Side-chain replacements in a nanobody against methylated-DNA--[protein]-cysteine S-methyltransferase

The target is methylated-DNA--[protein]-cysteine S-methyltransferase from Actinomycetes.

Target sequence: MAQAIGADAERRGEHIYVAPARILAQTERELDEYFRGRRTDFEVPLDPDGTDFQLAVWDYLKTVPYGYTVTYGEISRMVGPGAPAQAVGQAVGHNKIAIIIPCHRVLGAGGKLTGYAGGLDRKRWLLDREEPKDIRSGRLF

Starting nanobody, numbered sequentially along the chain: QVQLQESGGGLVQAGGSLRLSCAASGSISSARFVGWYRQAPGKQREFVAISSSVAAKYAGSVKGRFTISRDNAKNTVYLQMNSLEPEDTAVYYCNVRIGLNQYWGQGTQVTVSA

Predicted complex (target, then binder):
């Protein structure tokens, strides 16, 4: 659930000096607000480690708004050539900061519910709570 | 740190056009994604458009009517809005993503009268 500590601004010595306790507290507060239905966007600083390709995929995922989804194919097209859907899927699956980097908002072709490190039941639950009520009748899952 | 300032909003009749501009205080050539969002009174901010160097994506309600673009030499992001409808009335926000950092403008009001 709360993996944003890996995004800890402490990477830093060079760029951002933020005490680990303050980032942890912000993370806990923002996740609590999210689960209580009071937050749709996260402001806690993120610094995940990854390959340039993984970082590009995760950076795009951060642009997918609450209540929206994208497909693996859409990510492939947005992040550039040489990004087949299988490679995108691997990058999405390596996301270490679930929810805050919203890998649960990624669907297979045609809107199919596939792949999630926390299990498809958890993915469905997250998508159900994020979906505007008047749109839910159109889902394939 | 990059600061963004939107302009080009205003009052327009339905069916009309506006072009929004978003001037950045620094280079946006390294921005992987640029985008536009909007917020109508009493509603959550919603996605309008996003672009990378290779592709663009639009909300369904604006697809075919709006076009996102940018001019890196001018450090400016644009949203061309055609065939405006009263439902497009909102404050429009520019968003630029450089690395893992995200930057937002202050917003510009667009009001579309019937």
């Amino acid at each position: 659930m709360a993996q944003a500590i890996g995004a800890d601004a402490e990477r830093r010595g060079e760029h951002i000096y933020v005490a680990p306790a303050r980032i942890l507290a912000q993370t806990e507060r923002e996740l609590d607000e999210y689960f209580r239905g009071r937050r749709t966007d996260f402001e806690v600083p993120l610094d995940p480690d990854g390959t340039d390709f993984q970082l590009a995929v995760w950076d795009y995922l951060k642009t997918v708004p609450y209540g929206y989804t994208v497909t693996y194919g859409e990510i492939s097209r947005m992040v550039g050539p040489g990004a087949p859907a299988q490679a995108v899927g691997q990058a999405v699956g390596h996301n270490k900061i679930a929810i805050i980097i919203p890998c649960h908002r990624v669907l297979g072709a045609g809107g199919k519910l596939t792949g999630y490190a926390g299990g498809l039941d958890r993915k469905r639950w997250l998508l159900d709570r994020e979906e505007p009520k008047d749109i839910r009748s159109g889902r394939l899952f | 740190q990059v600061q963004l300032q939107e302009s080009g909003g205003g009052l327009v009749q339905a069916g009309g056009s506006l072009r929004l501009s978003c001037a950045a205080s620094g280079s946006i050539s390294s921005a992987r994604f640029v985008g536009w969002y909007r917020q109508a009174p009493g509603k959550q901010r919603e996605f309008v458009a996003i672009s990378s160097s290779v592709a663009a994506k639009y909300a369904g309600s604006v697809k075919g009517r709006f076009t996102i673009s940018r001019d890196n030499a001018k450090n400016t992001v644009y949203l061309q809005m055609n065939s405006l409808e009263p439902e497009d009335t909102a404050v429009y926000y520019c968003n630029v993503r450089i690395g893992l950092n995200q930057y937002w403008g202050q917003g510009t009001q667009v009001t579309v009268s019937a």

All structures and binding effects described here are computed predictions, and none has been measured.

The first variant is Phe33Gln/Ala55Val. In the starting binder, which serves as the baseline, Phe33 of CDR1 rests against the target's Asp59, Tyr60 and Met78, while Ala55 of CDR2 also touches Met78. Relative to the baseline, the pair is predicted to strongly disfavor complex formation. No reliable bound arrangement emerges. Losing the aromatic ring or crowding Met78 could be responsible, but the two effects cannot be separated here.

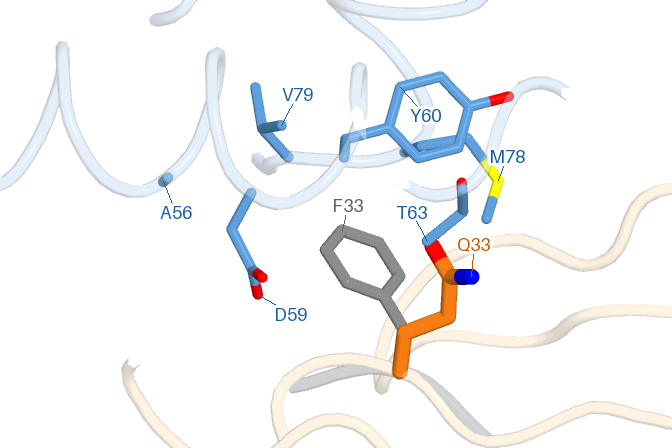
Phe33Gln overlaid on the baseline pose near target Asp59, Tyr60 and Met78, with the old side chain gray, the new one orange and target residues blue. Throughout, dashed lines are the polar contacts of just the one model drawn; the discussion ignores those that don't recur across predictions.

Arg32Ile replaces a CDR1 arginine that lies against the target's Ala56. For this variant, the modelled interface binds worse. Its placement on the target is uncertain, but the acidic Asp59 is nearby on the target, so a long, positive side chain may suit this spot better than a short, nonpolar one.

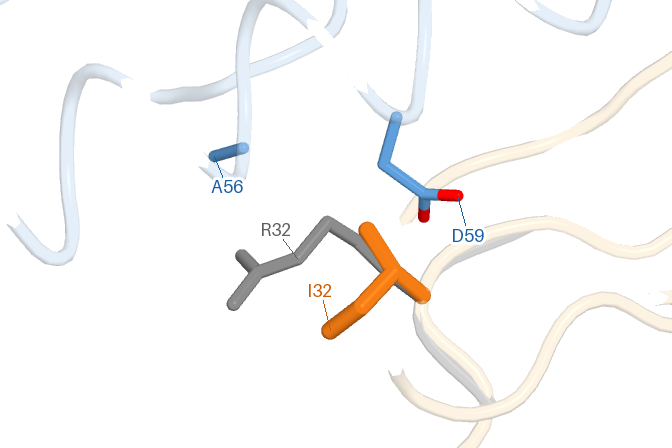
Arg32Ile overlaid on the baseline pose, with target Ala56 and Asp59.

Ser52Val changes a CDR2 serine that touches the target's Met78 and hydrogen bonds to its backbone. This variant is expected to bind far less tightly than the baseline, and it finds no convincing position on the target. Valine has no hydroxyl to make that bond, and its branch probably needs more room than serine does.

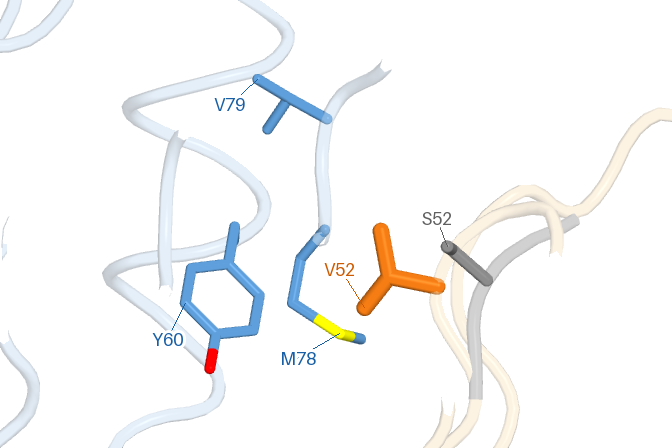
Ser52Val overlaid on the baseline pose, with target Tyr60, Met78 and Val79.

Lys57Met removes a CDR2 lysine that lies along the target's Glu74 and forms a salt bridge with it. With this replacement, predicted binding goes up. Met57 stays against Glu74 and also reaches the target's Met78, as the binder's Ile50 now does too. An exposed salt bridge often contributes little because water competes for both charges, so a similarly slender chain that helps cover Met78 may be worth more. Lys57Met enters the baseline.

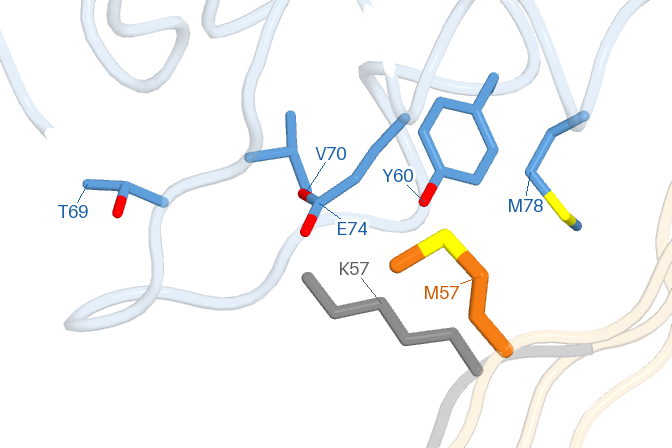
Lys57Met with target Tyr60, Glu74 and Met78.

Ser52Asn returns to the binder serine that bonds to the backbone of the target's Met78. It seems, in the prediction, to disfavor complex formation sharply, and no dependable complex is obtained. Asparagine can donate a hydrogen bond, so polarity alone appears insufficient: its larger amide may not fit where the hydroxyl does.

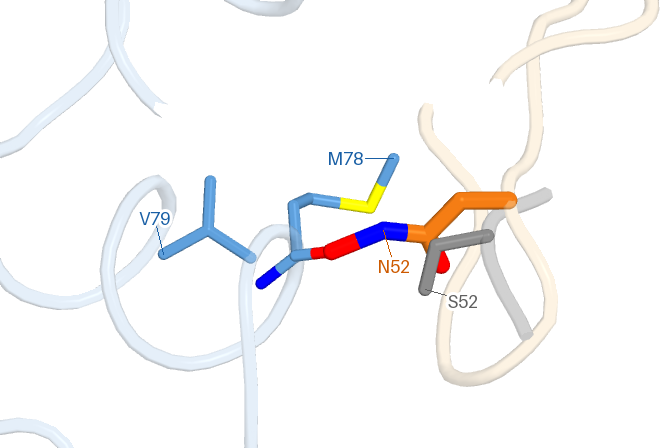
Ser52Asn with target Met78 and Val79.

Met57Tyr puts an aromatic ring in place of the binder methionine that contacts the target's Glu74 and Met78. The computed interface binds much worse. The variant's contacts cannot be read with confidence, but a broad, rigid ring may be unable to follow the surface as a flexible chain does.

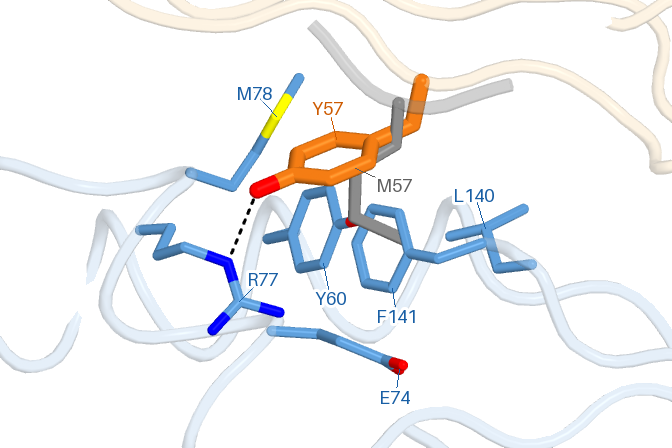
Met57Tyr with target Tyr60, Glu74, Arg77 and Met78.

Met57Phe tries a ring without the hydroxyl at the same site beside the target's Glu74 and Met78. This variant is predicted to bind far less tightly than the baseline, again without a well-defined placement. Since both rings fare badly, shape is a likelier obstacle than tyrosine's hydroxyl. Met57 stays.

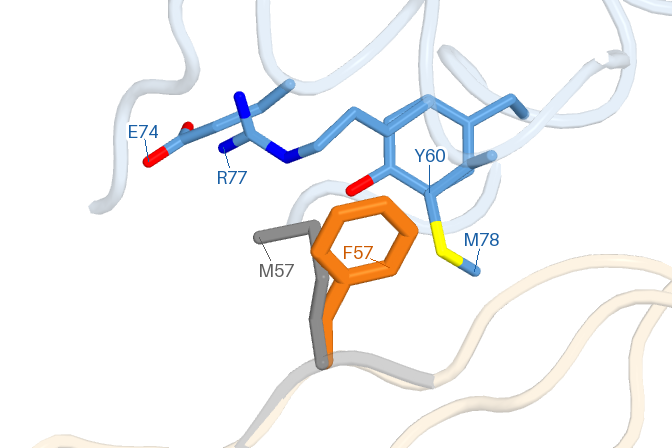
Met57Phe overlaid on the baseline pose, with target Glu74, Arg77 and Met78.

Ser52Leu exchanges the binder hydroxyl that bonds to the target's Met78 backbone for a larger hydrocarbon group. Expected binding drops steeply, and the model cannot settle on a bound arrangement. Taken with valine and asparagine, leucine suggests a tight space suited to a small hydrogen bond donor.

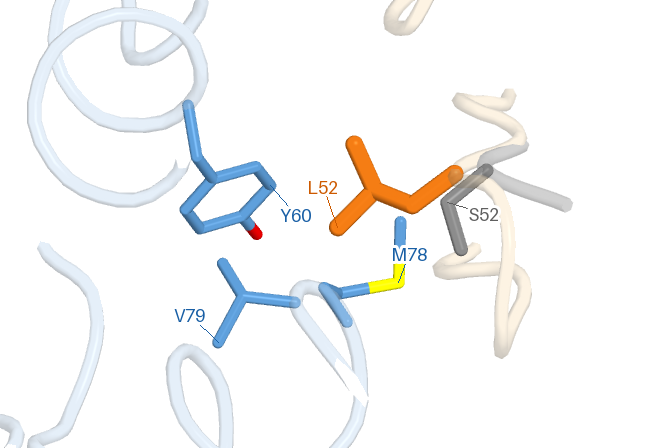
Ser52Leu overlaid on the baseline pose, with target Tyr60, Met78 and Val79.

Phe33Val shrinks the binder ring that, in the current baseline, contacts the target's Asp59, Tyr60, Thr63 and Met78. The replacement is predicted to weigh heavily against complex formation, and it leaves no trustworthy docking position. Valine is also nonpolar, but it is probably too short to span the two target helices that carry these residues.

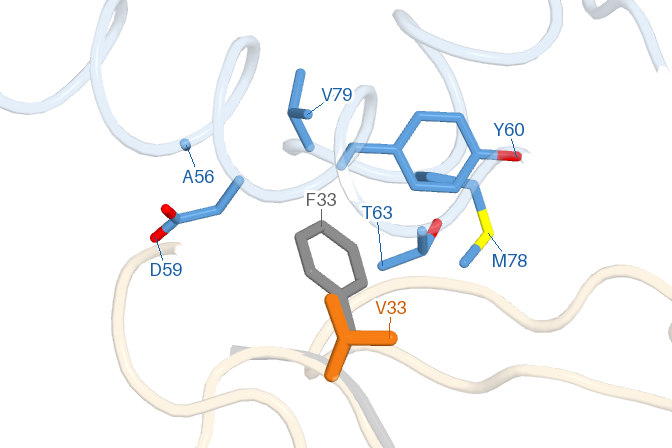
Phe33Val overlaid on the baseline pose, with target Asp59, Tyr60, Thr63 and Met78.

Ile50Trp enlarges a CDR2 residue nestled against the target's Tyr60, Thr63 and Met78. For this variant, the modelled interface binds far worse. How it would sit on the target is unresolved. Isoleucine shares this patch with the binder's Phe33, and there is likely no room for an indole as well.

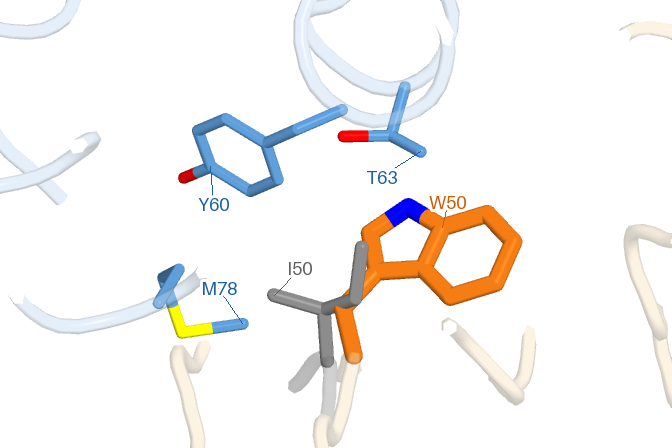
Ile50Trp with target Tyr60, Thr63 and Met78.

Val54Tyr alters a CDR2 valine that touches the target's Pro81. This variant is predicted to bind more tightly than the baseline. Tyr54 lies across the target's Val79, Gly80 and Pro81, although the binder's Tyr37 loses its hydrogen bond to the backbone of target Thr63. Glycine and proline offer an accessible surface for a flat ring, and covering it plausibly outweighs the lost bond. Val54Tyr is carried forward.

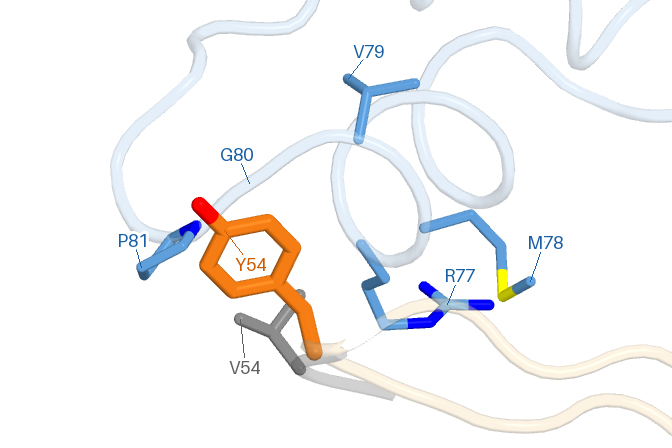
Val54Tyr with target Val79, Gly80 and Pro81.

Phe33Val/Ser52Ala trims two binder residues: the ring against the target's Asp59, Tyr60 and Met78, and the serine bonded to the Met78 backbone. With both applied, computed binding falls a long way, and no credible complex results. Alanine cannot make the serine's bond, but Phe33Val has already been very costly alone, so this says little about Ser52Ala itself.

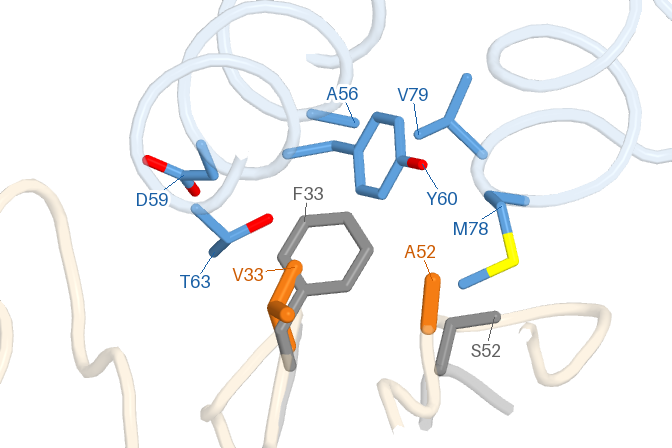
Phe33Val/Ser52Ala with target Asp59, Tyr60, Thr63 and Met78.

Phe33Val is next applied alone to the baseline containing Tyr54, where the ring contacts the target's Asp59, Tyr60 and Met78. It is predicted to strongly disfavor complex formation. This time the contacts can be read: Val33 touches Tyr60 and Thr63 but misses Asp59 and Met78. The binder's Ile50 loses contact with Thr63, while its Phe47 picks up the target's Tyr68 and Leu140. These peripheral gains apparently cannot make up for a poorly filled center.

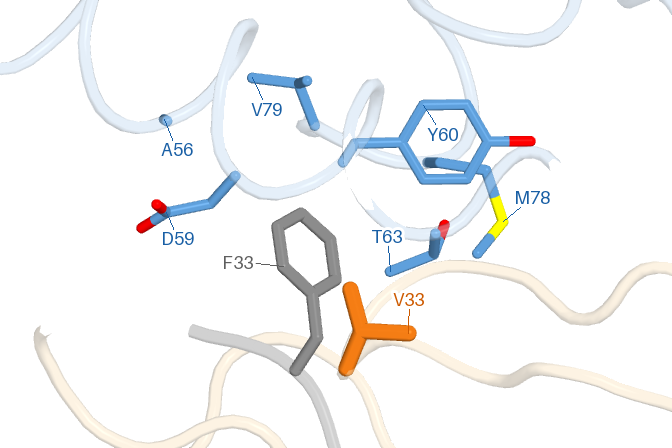
Phe33Val with target Asp59, Tyr60, Thr63 and Met78.

Phe33Tyr/Arg97His adds a hydroxyl to that same ring over the target's Asp59, Tyr60 and Met78, and replaces an arginine in CDR3. Arg97 touches the target's Lys62 and Thr63 and bonds to the Lys62 backbone, but it also brings its positive charge close to the lysine's. For this variant, the predicted interface binds better. Tyr33 keeps the ring's contacts, adds Thr63 and hydrogen bonds to the backbone of target Ala56. His97 hydrogen bonds to the target's Asp59 and stays against Lys62 and Thr63. In the binder framework, Tyr37 regains its bond to Thr63 and Phe47 meets the target's Tyr68. The new bonds may help, as may relief of charge repulsion by the mostly neutral histidine, but neither replacement can be credited alone. Both join the baseline.

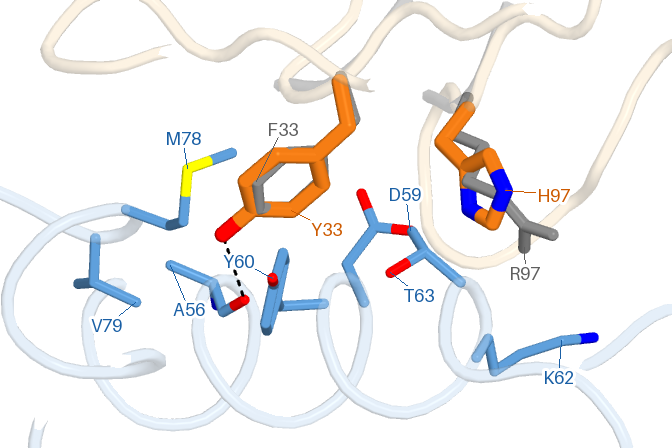
Phe33Tyr/Arg97His with target Ala56, Asp59, Tyr60, Lys62, Thr63 and Met78.

Ser53Asp/Ala56Ser changes two CDR2 residues. The binder's Ser53 has no consistent contact with the target, and its Ala56 only grazes the target's Met78. This variant is expected to bind about as tightly as the baseline. Asp53 remains out of contact and Ser56 still only brushes Met78, which probably explains the indifference. The binder's Phe47 and Met57 reach the target's Leu140 and Arg77, respectively, without evident benefit. The baseline is unchanged.

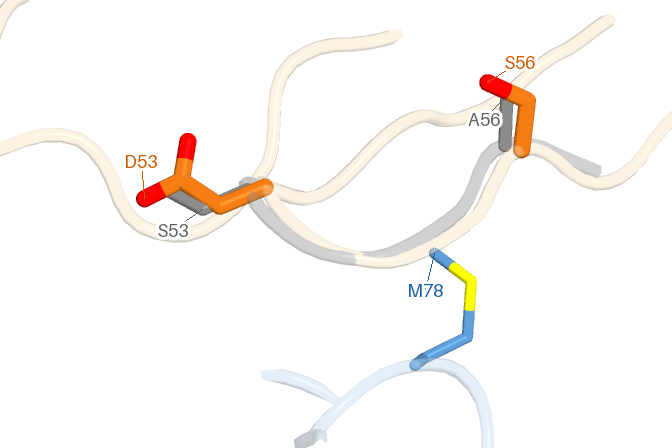
Ser53Asp/Ala56Ser with target Met78.

Tyr33Phe/Ser51Asp/Tyr58Gln removes the binder hydroxyl that bonds to the target's Ala56 backbone. It also replaces Ser51 and Tyr58 of CDR2, which make only glancing contact with the target's Met78 and Phe141, respectively. With these replacements, predicted binding goes down. Phe33 keeps the ring's packing but cannot make the bond, Asp51 remains marginal, and Gln58 has no lasting contact. The binder's Phe47 also leaves target Tyr68, and its Leu100 leaves target Lys62. The result fits a useful role for the Tyr33 hydroxyl, though either of the other replacements could contribute to the loss.

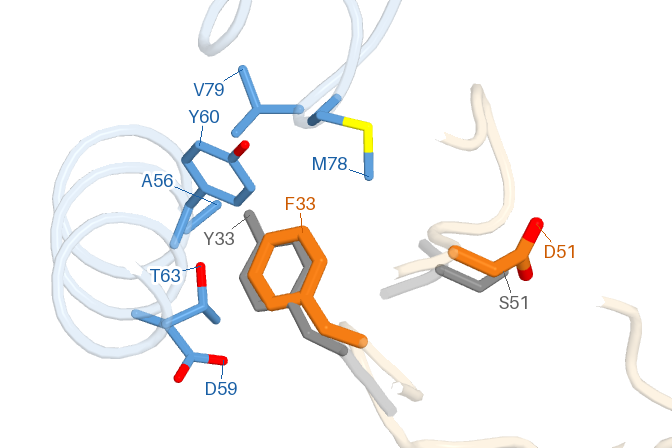
Tyr33Phe/Ser51Asp with target Ala56, Asp59, Tyr60, Thr63 and Met78.

Ala56Ser/Ala59Trp/Gly99Lys replaces three binder residues that only skim the target: Ala56 at Met78, Ala59 at Arg139 and Phe141, and Gly99 of CDR3 at Leu46 and Asp59. Relative to the baseline, the combination is predicted to favor complex formation. Ser56 and Lys99 remain marginal, whereas Trp59 settles against the target's Tyr68. The binder's Tyr37, Gln44 and Glu46 gain contacts with the target's Pro65, Tyr66 and Tyr68, respectively. In exchange, binder Phe47 leaves target Phe141, His97 packs less against target Asp59, and Leu100 loses a backbone hydrogen bond to target Lys62. Aromatic packing by Trp59 and closer framework contact offer a plausible explanation, though no variant isolates the tryptophan. All three replacements are kept.

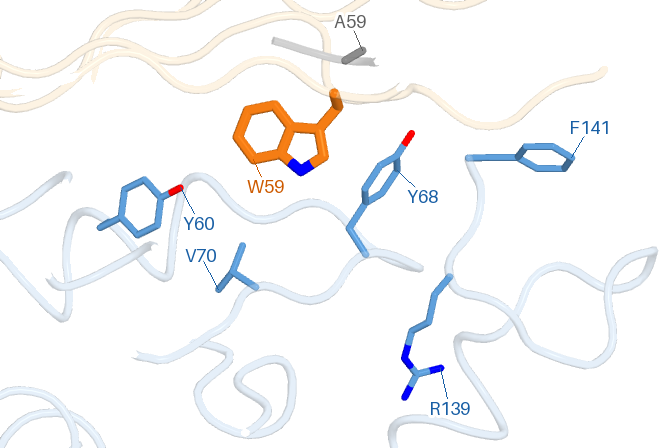
Ala59Trp with target Tyr68, Val70, Arg139 and Phe141.

The best design overall therefore carries Phe33Tyr/Val54Tyr/Ala56Ser/Lys57Met/Ala59Trp/Arg97His/Gly99Lys. It is predicted to bind far better than the starting nanobody, and its interface is modelled with confidence.

Final sequence: QVQLQESGGGLVQAGGSLRLSCAASGSISSARYVGWYRQAPGKQREFVAISSSYASMYWGSVKGRFTISRDNAKNTVYLQMNSLEPEDTAVYYCNVHIKLNQYWGQGTQVTVSA

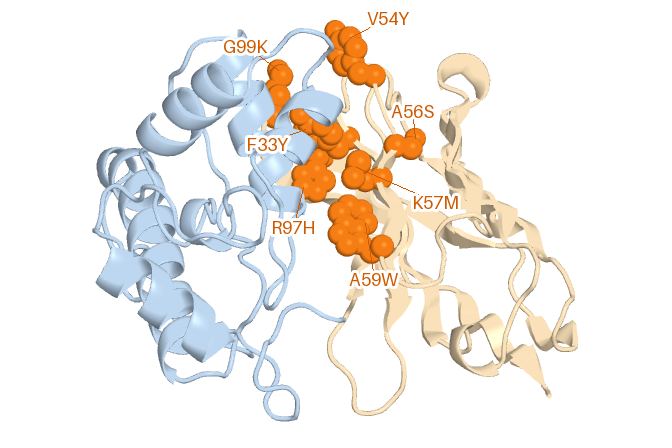
The whole final complex, with the target pale blue, the binder pale orange and side chains that differ from the start as orange spheres.

The predictions favor a binder that closely covers the target's helical patch of Asp59, Tyr60, Thr63 and Met78. This calls for an aromatic ring at binder position 33, with tyrosine also able to bond to the target's Ala56 backbone. Around it, the preferred binder residues are a medium-sized isoleucine at 50, a small serine at 52 to bond to the Met78 backbone, and a flexible methionine at 57 against the target's Glu74 and Met78.

Additional rings appear to suit the edges: binder Tyr54 over the target's Val79 to Pro81, and Trp59, favored as part of a combination, beside Phe47 on target Tyr68. Binder Tyr37 bonds to the target's Thr63 backbone, and Leu100 gives nonpolar contact with target Pro48 and Trp58. Among the polar residues, the predictions favor keeping binder Arg32, which in the final model forms salt bridges with the target's Asp52 and Asp59. Binder His97, introduced together with Tyr33, bonds to Asp59 without setting a full positive charge beside the target's Lys62.

The binder changes to avoid, according to these predictions, are shrinking the ring at 33, enlarging Ser52, placing tryptophan at 50 or a ring at 57, and trading Arg32 for a short nonpolar side chain.